Scientist: The target is lactate dehydrogenase from Hymenobacteraceae, possibly a single domain of it: MKVIAYGIRPSEKGLLAQANHKKHEITLISNPLSAETAFYAQGKEAVIVFAPSGVSGHALKVLAALGIRFIATRFDGPGPGSPGKGTAARLGILWANVTVPSTPGQAPSLEDLQRAAAQTIRQLDDWQLLA

The starting nanobody, numbered sequentially along its chain, is: QVQLVETGGGLVQPGGSLRLSCTASGFSISTHTMTWYRQAPGKQRELVAVIGKTGSTSNYTDSVRGRFTISRDNTKNMVYLQMNSLKPEDTAVYYCNVWGGTSWGQGTQVTVSS

Computed backbone of the complex, before any changes:
């Protein structure tokens, strides 16, 4: 599946690549997702958004117009909340949250980040079966 | 031409069940990922469930996960939505479509009321 990952930190690029094991074609960029950067998803099927405070309705409309059907969000710590989930459903986009367990006030452990990367790839695997 | 006809809606009490059917004509669903959408009064149409071409994989919005089951019969060119544990907030007109399709049938009304 053709995927673009927004806002990925340098420390997580290798973890995602290892979990992916060349199964999906994942483009990695450091830019956060916004209405202005959503156009980079042209030709992609799925989007991963790292550490989002929310995905704007304008960005979602651009993604939907580009044919994006899947959005995975990656949170540090507990909490699935993301403004934009309802708008995604109206646009025919499936939404999944991947949460990294962490100690409050502490960066996630390497093991937690490895599990989150694996969970993110499992989500892409499941979505590919829908396509 | 291409048509999608939804049936099986009705009035049901909270906690009840309904099974919706979608009959496709003018194309084969076997090459398409199929969906159910719903439109509640005064709201925009929203995705509810998705099923892959073979029927082996499906996905749902959180509001219906564990209560609704999408299925398909490619030999009959039909898609189904089994709705269990119905709630008043499930009241809507339900539509089937190909994923990303822009042509809609008339839908079928589901009303959940005590």

Colleague: The structures and binding effects are all computed estimates, which only experiments could confirm.

Scientist: What does p.Ser58Tyr do in CDR2?

Colleague: Predicted affinity decreases. Tyrosine only grazes target Leu130, as serine does, while binder Val50 and Thr57 lose their packing against that leucine and binder Glu46 loses target Arg90. The larger ring may nudge the nanobody out of position. Ser58 stays.

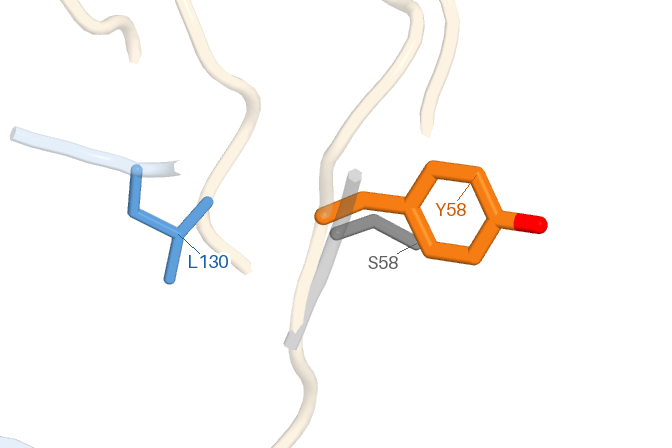
The p.Ser58Tyr site beside target Leu130, with the old side chain gray, the new one orange and target residues blue. These views use one predicted model apiece and draw its polar contacts as dashes; some don't hold up in repeat predictions, and the text doesn't count them.

Scientist: How about p.Gly100Trp/p.Thr102Asn in CDR3?

Colleague: This variant is predicted to bind better and becomes the running best. Glycine hardly reaches target Arg69, whereas tryptophan lies against target Ala64, Gly67, Ile68, Arg69 and Gly92 and hydrogen-bonds to the Gly92 backbone. Position 102 has no lasting contact either way. The broad ring covering a mostly loop-built surface is the likely explanation, though the mutations are not separated.

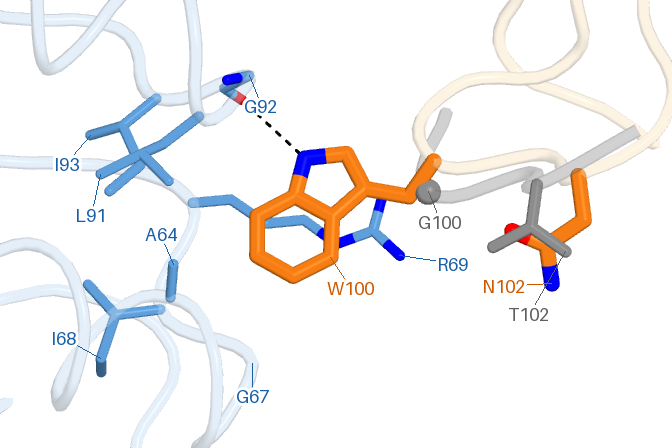
The p.Gly100Trp/p.Thr102Asn variant with target Ala64, Gly67, Ile68, Arg69 and Gly92.

Scientist: And p.Trp99Arg, in the same loop?

Colleague: Predicted binding is much weaker, so Trp99 stays. It rests on target Arg69, Phe70 and Leu94 and hydrogen-bonds to the backbone of target Gly92. The arginine variant has no reliable modelled placement. Plausibly, a flexible positive side chain suits neither the hydrophobic surface nor the neighbouring target arginine.

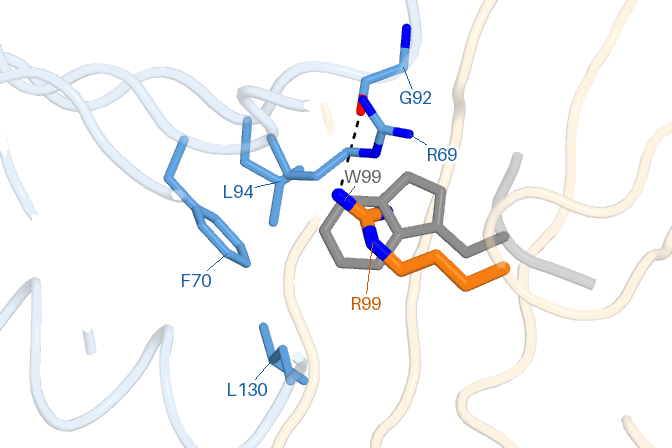
The p.Trp99Arg site among target Arg69, Phe70, Gly92, Leu94 and Leu130.

Scientist: What happens with p.Val50Trp in CDR2?

Colleague: It is predicted to impair binding severely. Valine sits against target Leu94, and with tryptophan the complex cannot be modelled with confidence. Both are hydrophobic, so I suspect a lack of room. Val50 remains.

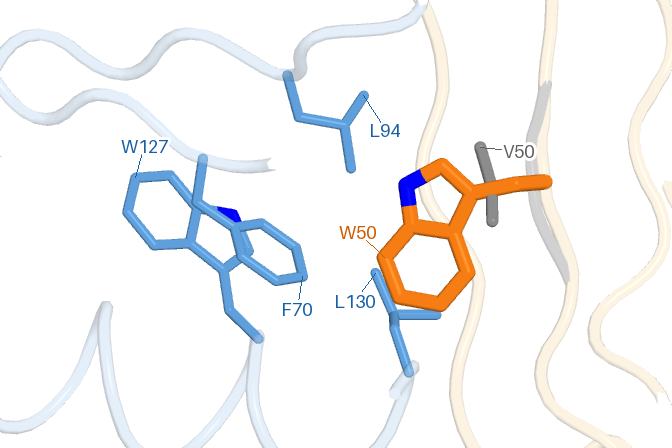
The p.Val50Trp variant laid onto the earlier pose, near target Phe70, Leu94, Trp127 and Leu130.

Scientist: Two positions along, what about p.Gly52Leu?

Colleague: Predicted affinity decreases sharply, and the mutation is dropped. Glycine just brushes target Leu130, and leucine leaves the binding arrangement uncertain. A side chain here may crowd the target's C-terminal end, or the loop may need glycine's backbone freedom.

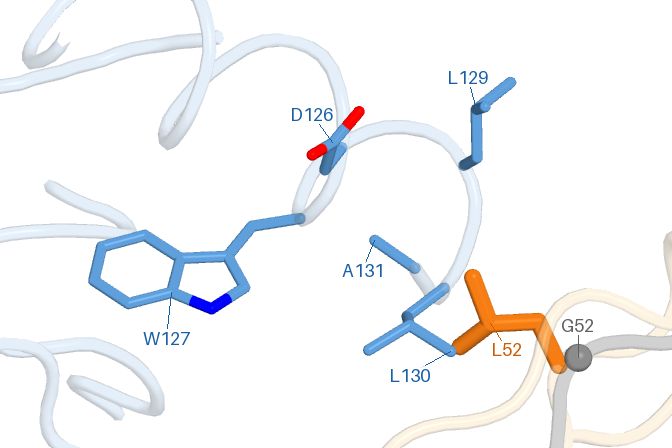
The p.Gly52Leu variant overlaid on the earlier pose, with target Asp126, Trp127, Leu129, Leu130 and Ala131.

Scientist: And the CDR2 pair p.Ile51Val/p.Gly52Leu?

Colleague: That is predicted to bind far worse than the running best. Both original residues only skim target Leu130, and the variant has no dependable placement. The leucine alone already has this effect, and shortening its neighbour does not rescue it. Neither mutation is kept.

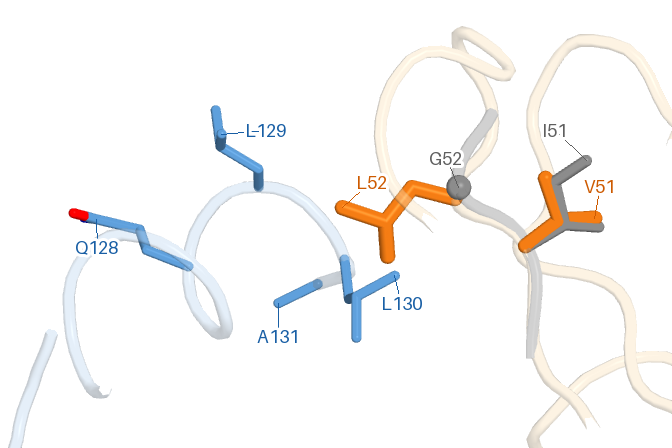
The p.Ile51Val/p.Gly52Leu variant superimposed on the earlier pose, beside target Gln128, Leu129, Leu130 and Ala131.

Scientist: What comes of p.Thr33Ile/p.Lys53Leu, in CDR1 and CDR2?

Colleague: The pair is predicted to be very harmful and is set aside. Binder Thr33 hydrogen-bonds to the backbone of target Leu130, and Lys53 lightly touches target Ala131. No trustworthy complex emerges after the swap. Two hydrophobic side chains may be unwelcome beside the polar chain end, but I cannot blame either individually.

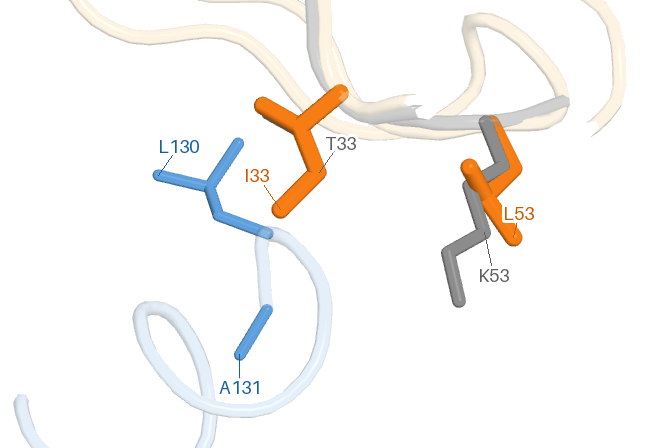
The p.Thr33Ile/p.Lys53Leu variant placed on the earlier pose, next to target Leu130 and Ala131.

Scientist: What about p.Trp99Arg/p.Trp100Gly/p.Asn102Thr in CDR3?

Colleague: Predicted binding is weaker. This amounts to the starting nanobody with arginine at 99. That arginine touches only target Arg69, giving up Phe70, Leu94 and the hydrogen bond to Gly92. Gly100 loses the whole patch its tryptophan covers, and position 102 still contacts nothing steadily. Losing both aromatic surfaces probably explains it, and the running best stands.

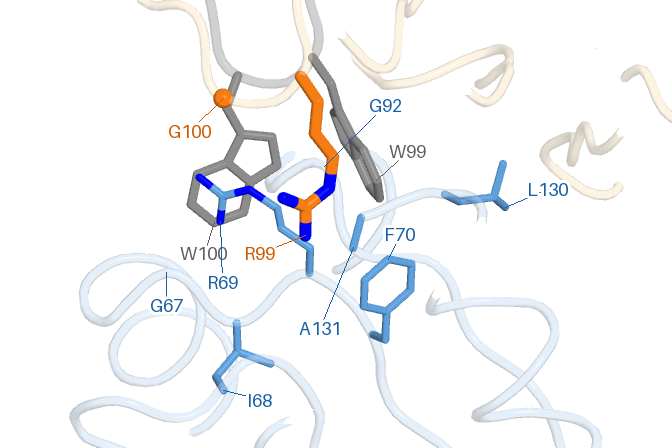
The p.Trp99Arg and p.Trp100Gly sites with target Gly67, Ile68, Arg69, Phe70 and Gly92.

Scientist: How does p.Trp99Tyr compare?

Colleague: Predicted affinity decreases, though less than with arginine alone. Tyrosine still meets target Arg69 and Phe70 and hydrogen-bonds to the backbones of Arg69 and Gly92, but it misses target Leu94. Hydrophobic reach seems to matter more here than an extra hydrogen bond, so tryptophan is retained.

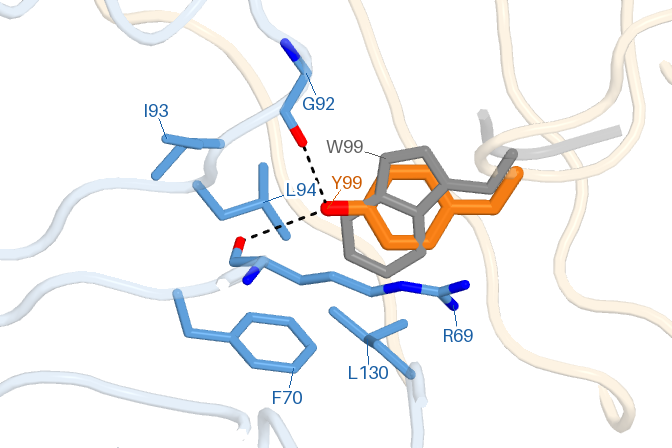
The p.Trp99Tyr site near target Arg69, Phe70, Gly92 and Leu94.

Scientist: And p.Thr33Arg in CDR1?

Colleague: It is predicted to be harmless, with no clear benefit. The hydrogen bond to target Leu130 disappears, and the new positive charge sits near target Arg69. Elsewhere, binder Tyr37 and Asp62 pick up packing on target Gly92 and Lys85 respectively, and binder Trp100 hydrogen-bonds to the backbone of target Leu91. These changes may cancel out. Threonine stays for now.

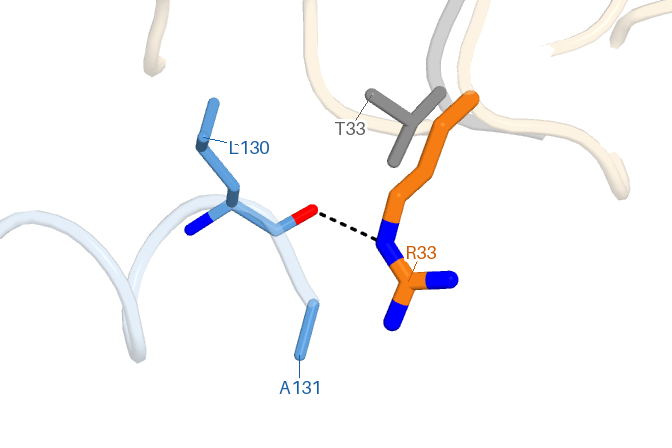
The p.Thr33Arg site beside target Leu130 and Ala131.

Scientist: What does p.Ser28Thr/p.His32Lys/p.Asn59Gln do?

Colleague: Predicted affinity increases, and all three are carried forward. The CDR1 positions, 28 and 32, make no persistent target contact before or after. In CDR2, Gln59 keeps asparagine's contact with target Leu94 and adds hydrogen bonds to target Trp127 and the Trp95 backbone. Its extra methylene probably brings the amide within reach, although no variant tests it alone.

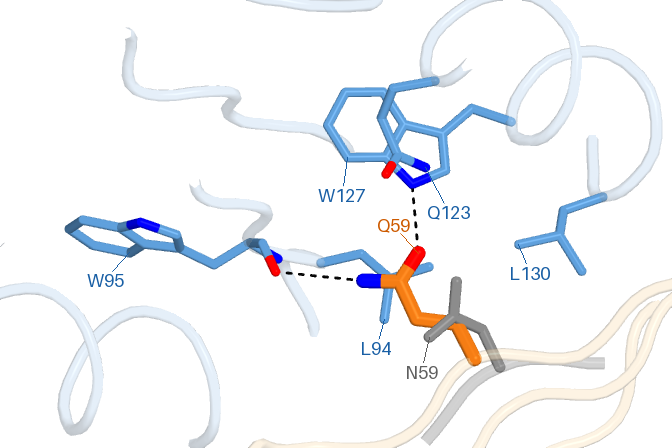
The p.Asn59Gln site with target Leu94, Trp95 and Trp127.

Scientist: How does p.Thr33Ile/p.Val50Tyr/p.Trp100Asp fare, with one mutation in each CDR?

Colleague: It is predicted to bind much worse, and is not kept. No convincing arrangement is found. The variant removes the hydroxyl near target Leu130, puts a bulky ring where valine meets target Leu94 and Leu130, and trades the tryptophan covering target Ala64 and Gly67 to Arg69 for a short acid. Any of these could contribute.

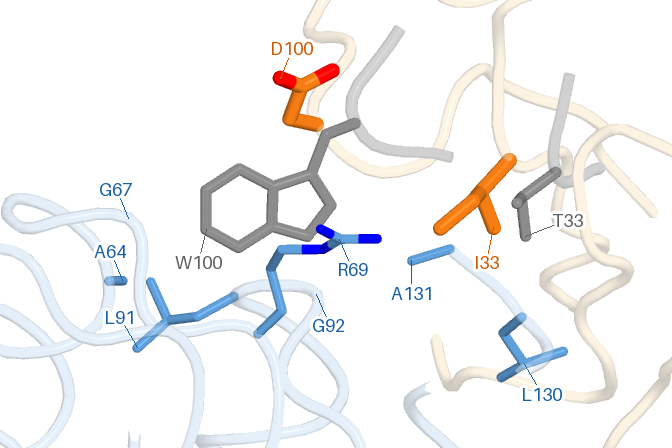
The p.Trp100Asp and p.Thr33Ile sites with target Ala64, Gly67, Arg69, Gly92 and Leu130.

Scientist: And p.Thr33Asn in CDR1?

Colleague: This is predicted to be helpful and joins the running best. Asparagine hydrogen-bonds to the backbone of target Leu130, just as threonine does. Meanwhile, binder Gln59 exchanges its two hydrogen bonds for packing against target Trp127 and Leu130. The amide may fit the chain end better, but the contacts do not clearly explain the gain.

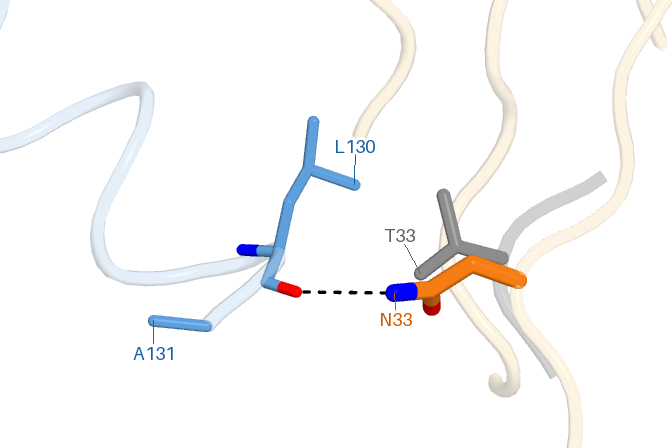
The p.Thr33Asn site next to target Leu130 and Ala131.

Scientist: What about p.Thr57Phe in CDR2?

Colleague: It is predicted to improve binding, so it is carried forward. Threonine touches target Leu129 and Leu130, and phenylalanine extends that to Asp126 and Trp127. Binder Gln59 also switches back to its hydrogen bonds with target Trp95 and Trp127. A flat hydrophobic ring appears well matched to this face of the C-terminal helix.

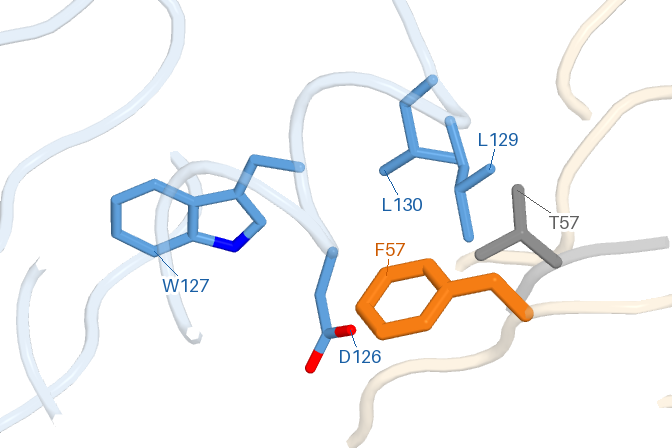
The p.Thr57Phe site against target Asp126, Trp127, Leu129 and Leu130.

Scientist: And p.Val50Leu/p.Gln59Trp/p.Trp100Gln, across CDR2 and CDR3?

Colleague: Predicted binding is far weaker, and none is kept. Binder Leu50 touches the same two target leucines as valine. Binder Trp59 retains target Leu94 and the backbone bond to Trp95 but loses the hydrogen bond to Trp127, while binder Gln100 reaches only target Arg69. Binder Leu47 and Phe57 also slip off target Leu94 and Leu129 respectively. The shrunken contact at 100 looks costly, but the effects cannot be separated.

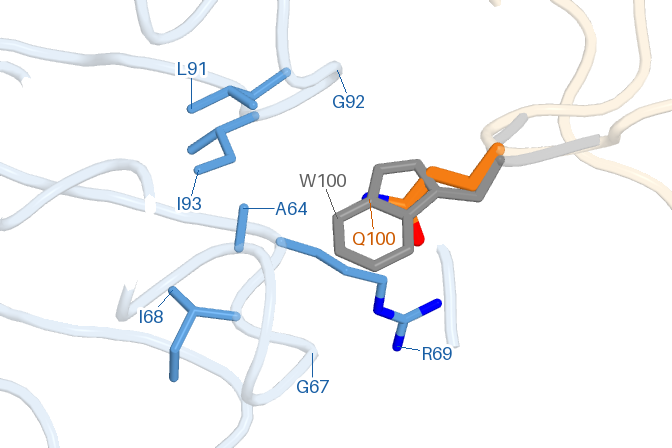
The p.Trp100Gln site with target Ala64, Gly67, Ile68, Arg69 and Gly92.

Scientist: Which design comes out best overall?

Colleague: The one with p.Ser28Thr/p.His32Lys/p.Thr33Asn/p.Thr57Phe/p.Asn59Gln/p.Gly100Trp/p.Thr102Asn. It has a confidently modelled interface and is predicted to bind far better than the start: QVQLVETGGGLVQPGGSLRLSCTASGFTISTKNMTWYRQAPGKQRELVAVIGKTGSFSQYTDSVRGRFTISRDNTKNMVYLQMNSLKPEDTAVYYCNVWWGNSWGQGTQVTVSS

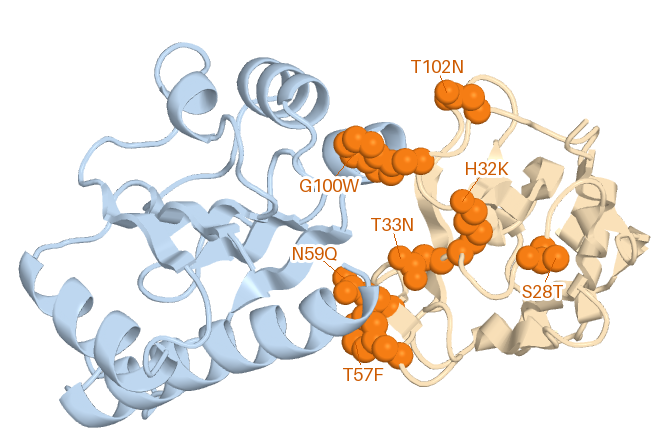
The whole final complex, with the target pale blue, the binder pale orange and side chains that differ from the start as orange spheres.

Scientist: So what does this target want from a binder?

Colleague: The predictions favor large aromatic side chains at three binder positions. Trp99 covers target Arg69, Phe70, Leu94 and Leu130, Trp100 covers the neighbouring loops, and Phe57 lies on the C-terminal helix. They also favor compact valine at 50, against target Leu94 and Leu130, and neutral amides for hydrogen bonding, with Asn33 reaching target Leu130 and Gln59 reaching target Trp95 and Trp127.

The framework contributes too, although it is never varied. Binder Leu47 packs against target Ala89, Gly92 and Leu94 and forms a backbone hydrogen bond with Ala89. Binder Gln44 and Glu46 meet target Arg90, and binder Asp62 forms a salt bridge with target Lys85.

The predictions argue against tryptophan at binder position 50, leucine at 52, tyrosine at 58, and arginine or tyrosine at 99. Replacing Trp100 or putting isoleucine at 33 also looks unfavorable, though that evidence comes only from combined mutations.